Dodecin, a small bacterial flavoprotein, is the target of the antibody Fv described here. The site comprises a helical stretch and neighbouring loops. All structures are computational models of the complex, and all binding outcomes are predicted from them rather than measured.

Target sequence: MSHHTYKIIELVGSSPIGTDDAIKSAIAKASLTVKHLEWFEVVETRGHIVDGAVAHFQVTLKVGFRIED

Starting Fv: VH: EVQLVQSGAEVKKPGSSVKVSCKASGGIFKNYSFSWVRQAPGQGLEWMGAIMVAGNYLNYAQKFQGRVTITADESTSTAYMELSSLRSEDTAVYYCARSRVGGTALEYWGQGTLVTVSS VL: NFMLTQPHSVSESPGKTVTISCTRSSGSIGFFWVQWYQQRPGSAPTTVIYEDDKRPSGVPDRFSGSIDSSSNSASLTISGLKTEDEADYYCQSMDSVEEARVFGGGTKLTVL

Co-folded model of the target and the binder:
Amino acid sequence: MSHHTYKIIELVGSSPIGTDDAIKSAIAKASLTVKHLEWFEVVETRGHIVDGAVAHFQVTLKVGFRIED
Amino acid sequence: EVQLVQSGAEVKKPGSSVKVSCKASGGIFKNYSFSWVRQAPGQGLEWMGAIMVAGNYLNYAQKFQGRVTITADESTSTAYMELSSLRSEDTAVYYCARSRVGGTALEYWGQGTLVTVSS
Amino acid sequence: NFMLTQPHSVSESPGKTVTISCTRSSGSIGFFWVQWYQQRPGSAPTTVIYEDDKRPSGVPDRFSGSIDSSSNSASLTISGLKTEDEADYYCQSMDSVEEARVFGGGTKLTVL
């Protein structure tokens, strides 16, 4: 086990394509401003329904990142 | 081999619009983000915005919000930047640049497109 | 928002070492990745350093990047200067509020 300390941030990803895309896009955006993103955990998935169809997927996730020494 | 080939130079009048294209080769187009960066004559680099092609996610610099539109066409592997309500201070070389999704570096740059705004 | 301040110009002789500074006006320099770009006259920029101190493939190891938290600055160091290193150099970091890329004003390196 490494001696690193980690922080966790919570993100909500949204995508008209699917949950995988919502997760990937949220992490990609966060990685531009947060160093050392290392894992994620899906907290919940929800979606917006319009006319009997899913308009977009919303995924709440926790993302762990390493604090620099 | 990665190449970003931009459309040719343009001369525009104040108040008009310009649309610059950036055709990408090398890799799978939808796996990348494309930024637009401009450089006025004798001046430094200025980031205008970017598109993450997969999912069509856009991010615009606040200075250009409302005037810039960035799009991508997967069928032609081409990114576009349109700047409206042109002014003389918009005279610049406009670059497209490719990064990996979530990547920090603008790894590959187009050759640049000179846009001249004059009456 | 914030500014990245670079010296307007630096000069040094071939074979010597030059350091180009990049000072962040607000927020900690160390909280966001810093990239460095080289732009030779008449050409598009290319990346010489990313993520503070990493070199892309093909960039010689005489290019190095560093962060100094005490002065809130990043530095690009070029050792063993060659005439081909004569270029403009830009640092770049992120604005967390706008999630926008911010470039420094650029430094003209002259190799005499």
């Amino acid at each position: 086990m490494s001696h690193h300390t980690y922080k966790i941030i919570e993100l909500v990803g949204s995508s008209p394509i699917g949950t995988d895309d919502a997760i990937k896009s949220a992490i990609a955006k966060a990685s531009l401003t947060v160093k050392h993103l290392e894992w994620f955990e899906v907290v919940e998935t929800r979606g917006h329904i319009v006319d009997g169809a899913v308009a977009h997927f919303q995924v709440t996730l926790k993302v762990g990142f390493r604090i620099e020494d | 081999e990665v190449q970003l080939v931009q459309s040719g130079a343009e001369v525009k009048k104040p108040g008009s619009s310009v649309k610059v294209s950036c055709k990408a080769s090398g890799g799978i187009f939808k796996n990348y983000s494309f930024s637009w960066v401009r450089q006025a004559p004798g001046q430094g680099l200025e980031w205008m915005g970017a598109i993450m092609v997969a999912g069509n996610y856009l991010n615009y610099a606040q200075k250009f919000q409302g005037r810039v539109t960035i799009t991508a066409d997967e069928s032609t592997s081409t990114a576009y930047m349109e700047l409206s309500s042109l002014r003389s201070e918009d005279t610049a070389v406009y670059y497209c640049a490719r990064s990996r999704v979530g990547g920090t570096a603008l790894e590959y740059w187009g050759q640049g497109t000179l846009v001249t705004v004059s009456s | 928002n914030f500014m990245l301040t670079q010296p307007h110009s630096v000069s040094e002789s071939p074979g010597k070492t030059v350091t180009i500074s990049c000072t962040r006006s607000s927020g900690s320099i160390g909280f966001f990745w810093v990239q460095w770009y080289q732009q030779r006259p008449g050409s598009a920029p290319t990346t010489v350093i990313y993520e503070d101190d990493k070199r892309p493939s093909g960039v010689p190891d005489r290019f190095s990047g560093s962060i100094d938290s005490s002065s809130n600055s990043a530095s690009l160091t070029i050792s063993g200067l060659k005439t081909e290193d004569e270029a403009d150099y830009y640092c770049q970091s992120m604005d967390s509020v706008e999630e926008a890329r911010v470039f420094g004003g650029g430094t003209k390196l002259t190799v005499l």

The target contributes D21, K24, S25, A28, K29, S31, L32 and T33 from the helix, and K35, H36 and E68 from loops. Binder residues are labelled heavy or light and numbered sequentially along each chain, not by an antibody scheme. Each step modifies the parent sequence, meaning the best design up to that point.

## Step 1: light W33->Y

Against the parent sequence, the light W33->Y variant loses on predicted affinity. This framework replacement trades an indole for a smaller phenol ring. Neither design can be placed reliably on the target, so no contact explains the loss.

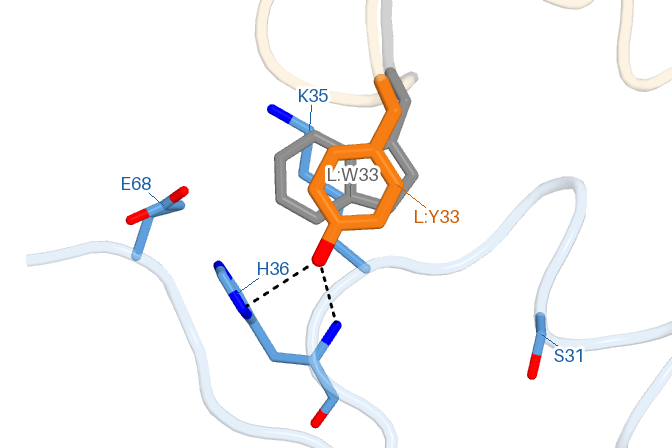
Light W33->Y with target S31, K35, H36 and E68, showing the old side chain in gray, the new one in orange and target residues in blue. The close-ups each come from a single predicted structure, whose polar contacts are dashed; the text goes by what most predictions agree on, which may be fewer bonds.

## Step 2: heavy A54->N

Heavy A54->N leaves predicted binding level with the parent sequence. A polar amide is added to CDR-H2, but the binding orientation stays uncertain, and alanine is retained.

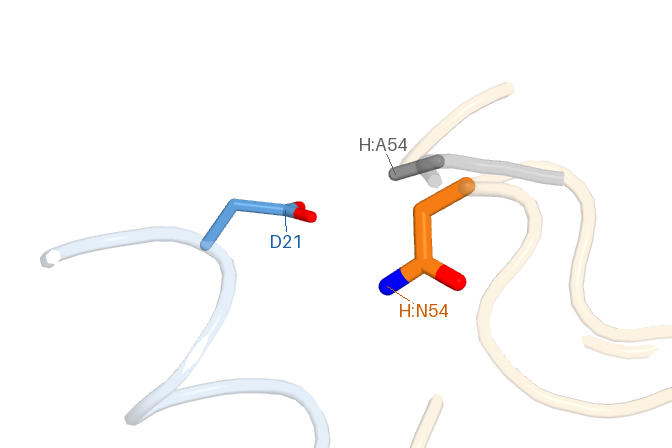
Heavy A54->N with target D21.

## Step 3: heavy Y57->I

With heavy Y57->I in place, the binder is predicted to underperform the parent sequence. CDR-H2 gives up an aromatic ring and a hydroxyl, though neither model is certain enough to show why that matters.

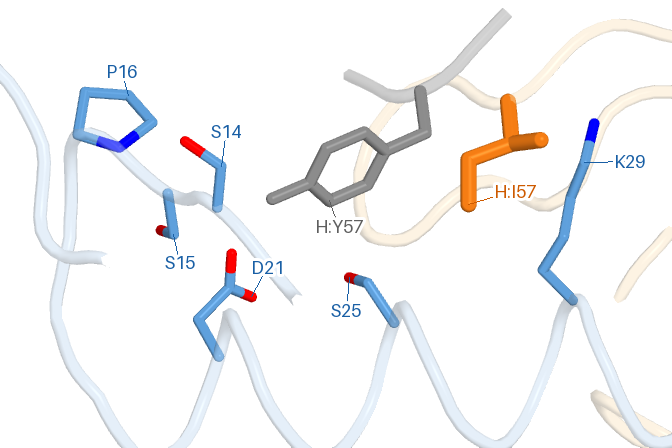
Heavy Y57->I with target S14, S15, P16, D21, S25 and K29.

## Step 4: light F32->V

The light F32->V variant beats the parent sequence on computed affinity. The complex now has a well-defined arrangement, with this CDR-L1 valine resting against target T33. A compact side chain may fit the end of the helix more easily than a phenyl ring. The replacement is carried forward.

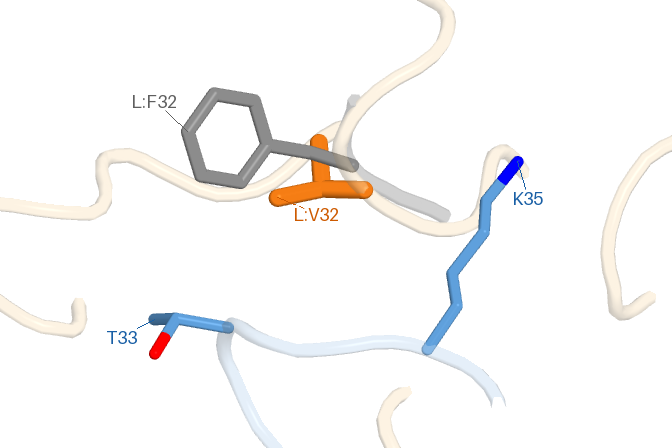
Light F32->V with target T33 and K35.

## Step 5: light S28->N and E99->D

Light S28->N and light E99->D together lower predicted binding relative to the parent sequence. Light S28, in CDR-L1, has no persistent target contact, whereas light E99, in CDR-L3, lies against target K29 and forms a salt bridge with it. The variant has no dependable orientation. The shorter aspartate may reach the lysine poorly, but neither replacement is tested alone.

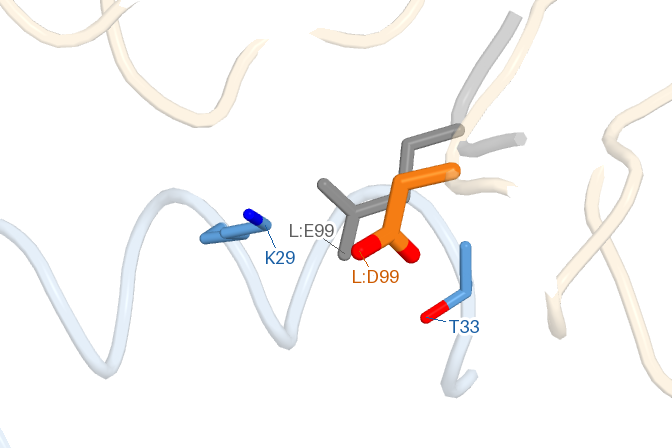
Light E99->D with target K29 and T33.

## Step 6: heavy T104->S

With heavy T104->S, the binder is expected to fall short of the parent sequence. The CDR-H3 threonine packs against target L32, while serine holds no stable contact, suggesting that the threonine methyl supplies useful nonpolar surface. New packing between heavy V101 and target A28 does not compensate.

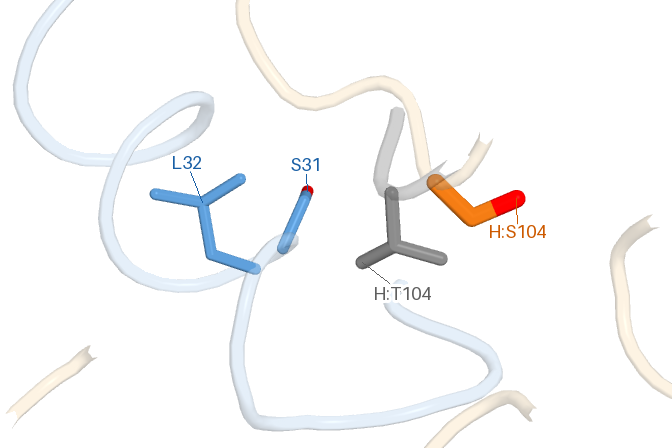
Heavy T104->S with target S31 and L32.

## Step 7: heavy G102->V

Against the parent sequence, the heavy G102->V variant loses by a wide margin on predicted affinity. This CDR-H3 glycine grazes target A28, S31 and L32, and with valine the Fv cannot be positioned with confidence. Branching next to the backbone may crowd the helix or disfavor a loop shape that glycine allows.

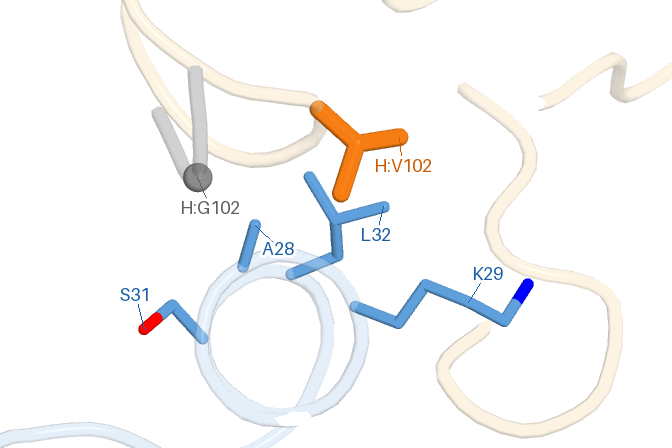
Heavy G102->V laid onto the earlier design's pose, with target A28, K29, S31 and L32.

## Step 8: heavy G55->F

Heavy G55->F raises predicted binding far above the parent sequence. Glycine at this CDR-H2 position only brushes target I17 and D21, whereas phenylalanine lies across target D21, K24 and S25. Although these residues are polar, their methylene groups offer surface that a flat ring can cover, which plausibly accounts for the gain. The replacement is carried forward.

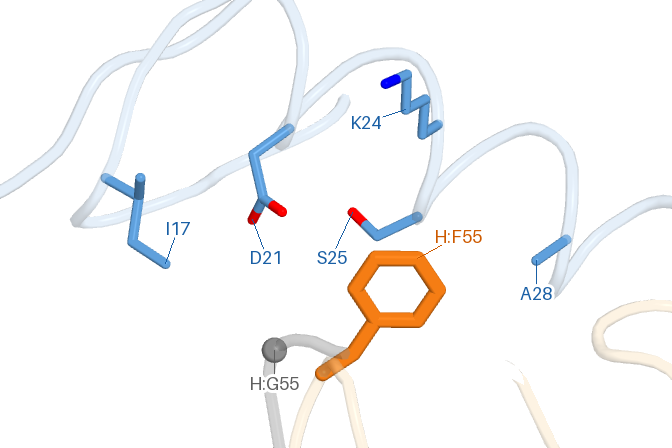
Heavy G55->F with target I17, D21, K24, S25 and A28.

## Step 9: light F31->D

With light F31->D in place, the binder roughly matches the parent sequence in modelled affinity. Either residue at this CDR-L1 position makes only glancing contact with target T33 and K35, and aspartate gains no salt bridge to the lysine. The position appears peripheral, and phenylalanine stays.

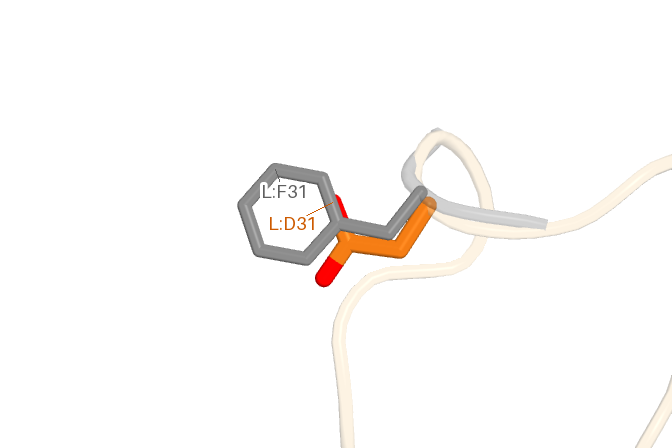
Light F31->D, with no target residue near enough to be drawn.

## Step 10: light W33->D

The light W33->D variant falls far behind the parent sequence on computed affinity. The framework tryptophan packs against target K35 and H36, while aspartate scarcely reaches that lysine. Light D52 also ceases to sit near the like-charged target E68, but any relief is insufficient. Broad ring packing seems more valuable here than a charge complementary to lysine.

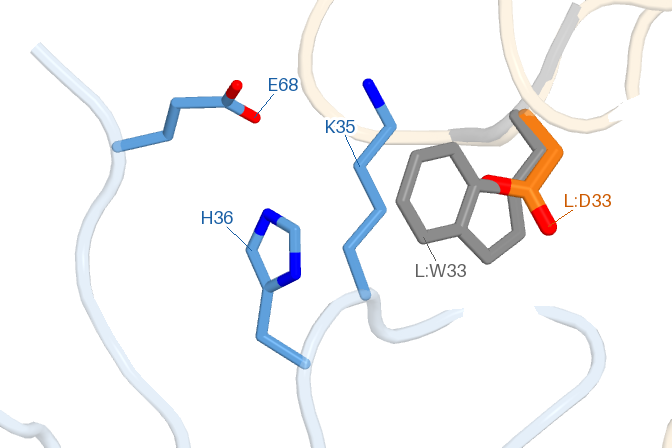
Light W33->D with target K35, H36 and E68.

## Step 11: heavy Y57->I and V101->L

Heavy Y57->I and heavy V101->L together improve predicted binding over the parent sequence. Heavy Y57 packs against target K29 and hydrogen-bonds to it, whereas isoleucine only skims target S25. In CDR-H3, heavy L101 keeps valine's faint contact with target A28 and adds another with L32. Heavy F55 also gains packing against target A28.

Both replacements are carried forward. The isoleucine alone is unfavorable in step 3, but in a different parent, so the gain cannot be assigned to either one. It may reflect a small adjustment of the loops against the helix.

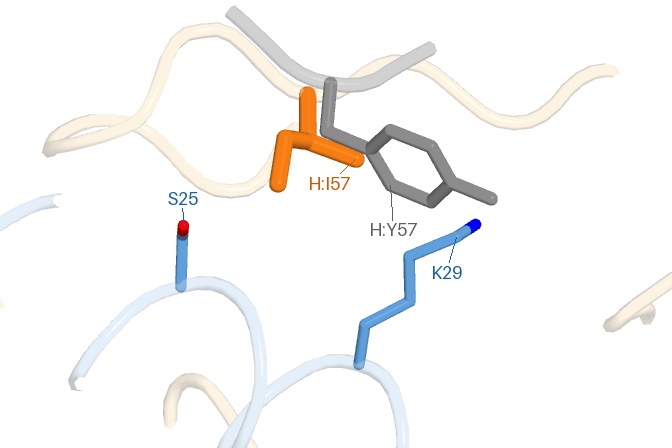
Heavy Y57->I with target S25 and K29.

## Step 12: heavy L101->Y

With heavy L101->Y, the binder is predicted to underperform the parent sequence. Tyrosine packs against target A28, where leucine makes only marginal contact with target A28 and L32, and light M94 gains packing on that same L32. These added contacts do not explain the loss.

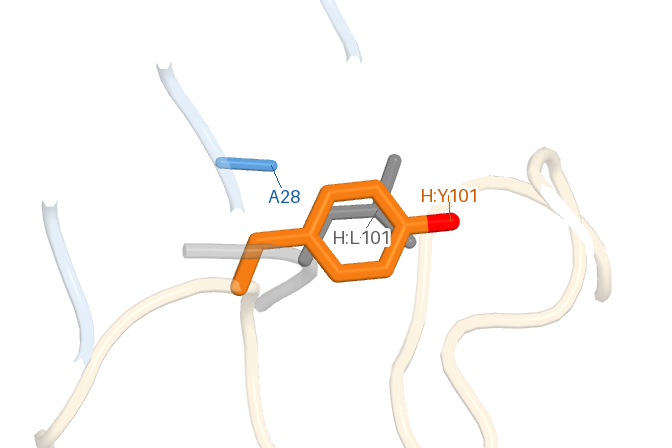
Heavy L101->Y with target A28.

## Step 13: heavy G102->W and light R101->M

Against the parent sequence, the variant with heavy G102->W and light R101->M loses on modelled affinity. Heavy W102 makes a backbone hydrogen bond to target S31 in place of glycine's slight contacts with the helix. In CDR-L3, light M101 loses arginine's tenuous contact with target L32. Either the loss of glycine or the removal of arginine could be responsible.

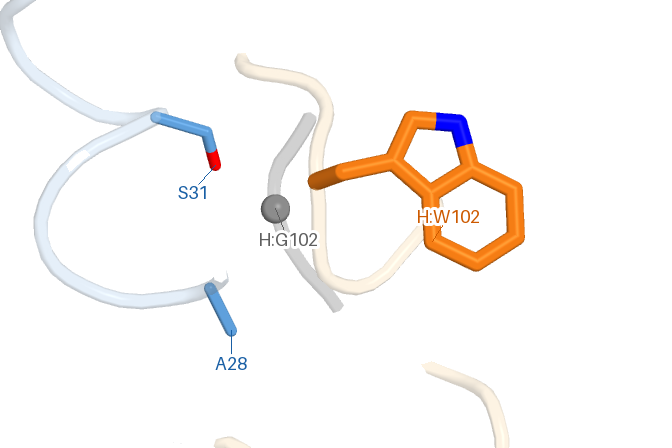
Heavy G102->W with target A28 and S31.

## Step 14: heavy M52->V

Heavy M52->V sharply reduces predicted binding relative to the parent sequence. The CDR-H2 methionine covers target A28 and L32, a hydrophobic patch on the helix, and the valine variant has no reliable binding mode. Valine is also nonpolar, but probably lacks the reach and flexibility to span the patch.

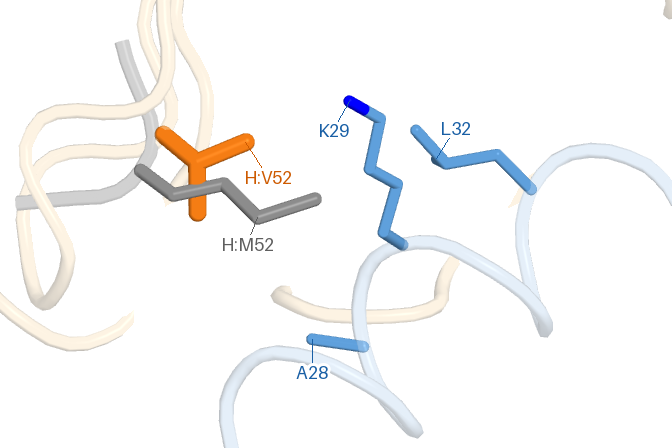
Heavy M52->V with target A28, K29 and L32.

## Step 15: heavy M52->L and light G30->R

With heavy M52->L and light G30->R in place, the binder is expected to trail the parent sequence. Heavy L52 loses methionine's packing on target L32 and only grazes target A28. In CDR-L1, light R30 preserves glycine's backbone hydrogen bond to target K35 and adds a hydrogen bond to the backbone of target E68. The lost packing may outweigh the new bond, consistent with step 14, although the effects are not separated.

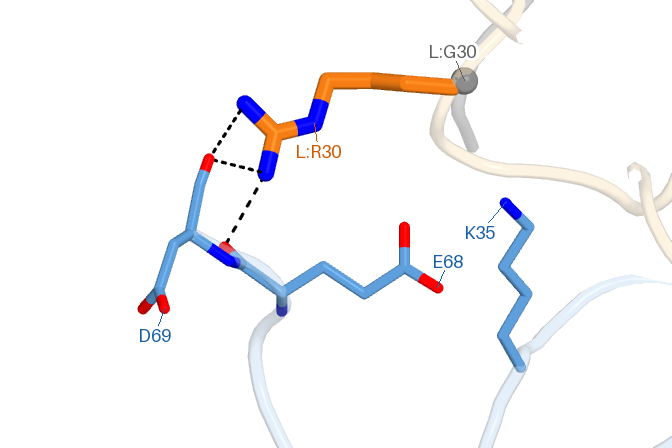
Light G30->R with target K35, E68 and D69.

## Step 16: heavy F55->E and L101->F

The variant with heavy F55->E and heavy L101->F loses badly to the parent sequence on predicted affinity. In the parent, heavy F55 covers target D21, K24, S25 and A28, and heavy L101 brushes target A28 and L32. The variant's placement is uncertain. Glutamate removes the ring and may be repelled by target D21, but the bulkier heavy F101 could also contribute.

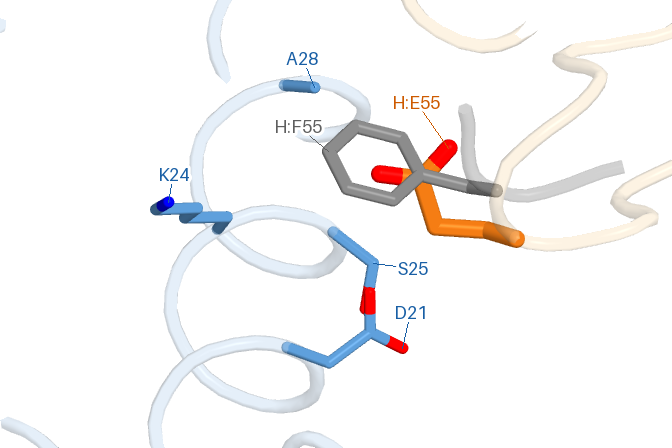
Heavy F55->E with target D21, K24, S25 and A28.

## Step 17: heavy F55->Y

Heavy F55->Y leaves computed binding about equal to that of the parent sequence. Both rings pack against target D21, K24, S25 and A28, so the hydroxyl appears tolerated without adding anything. Phenylalanine is retained.

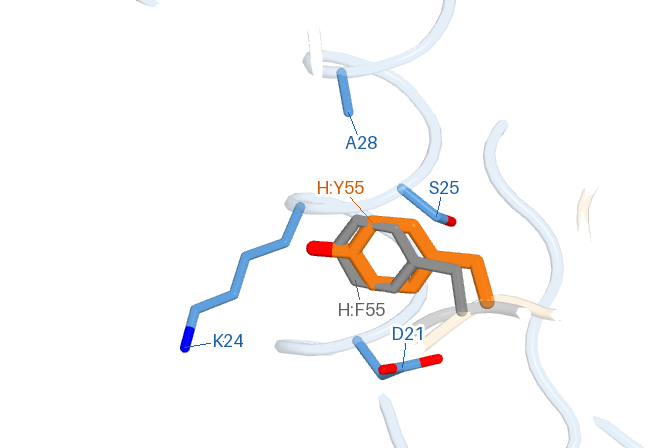
Heavy F55->Y with target D21, K24, S25 and A28.

## Step 18: heavy F55->L

With heavy F55->L, the binder is predicted to perform below the parent sequence. Leucine keeps the packing on target K24 and S25 but loses it on D21 and A28, and closer contact between heavy I57 and target S25 does not make up the difference. The breadth of an aromatic ring seems to matter beyond hydrophobicity alone.

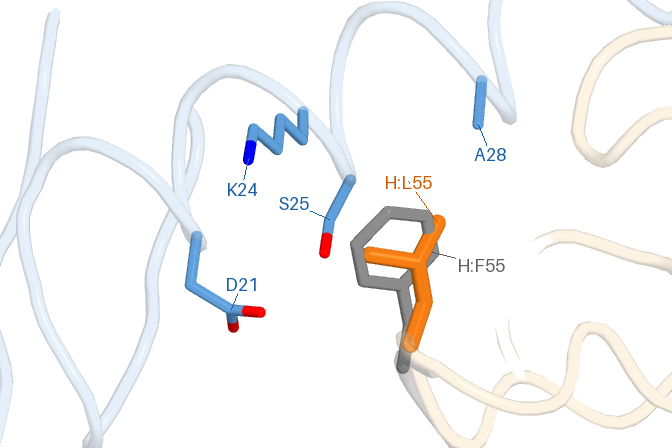
Heavy F55->L with target D21, K24, S25 and A28.

## Final design and interface preferences

The best design overall is that of step 11, carrying light F32->V and heavy G55->F, Y57->I and V101->L. It has a confidently modelled interface and is predicted to bind far better than the starting Fv.

Final Fv: VH: EVQLVQSGAEVKKPGSSVKVSCKASGGIFKNYSFSWVRQAPGQGLEWMGAIMVAFNILNYAQKFQGRVTITADESTSTAYMELSSLRSEDTAVYYCARSRLGGTALEYWGQGTLVTVSS VL: NFMLTQPHSVSESPGKTVTISCTRSSGSIGFVWVQWYQQRPGSAPTTVIYEDDKRPSGVPDRFSGSIDSSSNSASLTISGLKTEDEADYYCQSMDSVEEARVFGGGTKLTVL

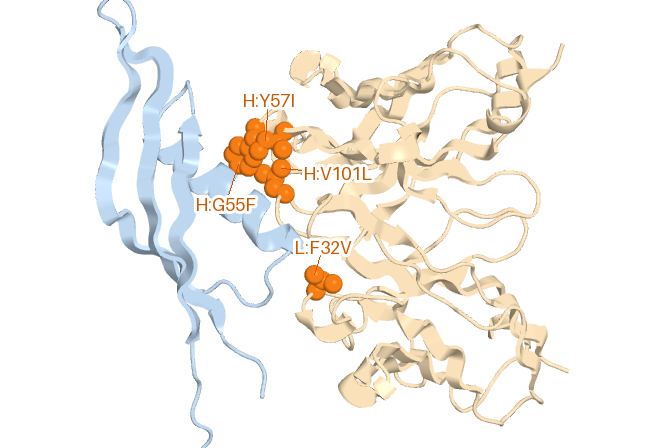
The whole final complex, with the target in pale blue, the binder in pale orange and side chains that differ from the start as orange spheres.

Along the helix, the predictions favor nonpolar packing of the appropriate shape. Heavy position 55 does best with an aromatic ring, phenylalanine or tyrosine, across target D21, K24, S25 and A28. The long, flexible heavy M52 spans target A28 and L32, and heavy T104 adds packing on that leucine, probably through its methyl group. The compact light V32 meets target T33, as does light S96, which is not varied.

At the loops, the predictions favor the large ring of light W33 against target K35 and H36. Polar contacts complete the modelled interface: light E99 forms a salt bridge with target K29, while target K35 receives a backbone hydrogen bond from light G30 and a salt bridge from light D52. None of these polar contacts is tested in isolation, and light D52 remains close to the like-charged target E68.

The predictions argue against shortening heavy M52 or T104, shrinking light W33, removing the ring at heavy 55, replacing heavy G102 or placing an aromatic residue at heavy 101. They favor preserving the packing along the helix, since an extra contact or hydrogen bond elsewhere does not reliably improve the design.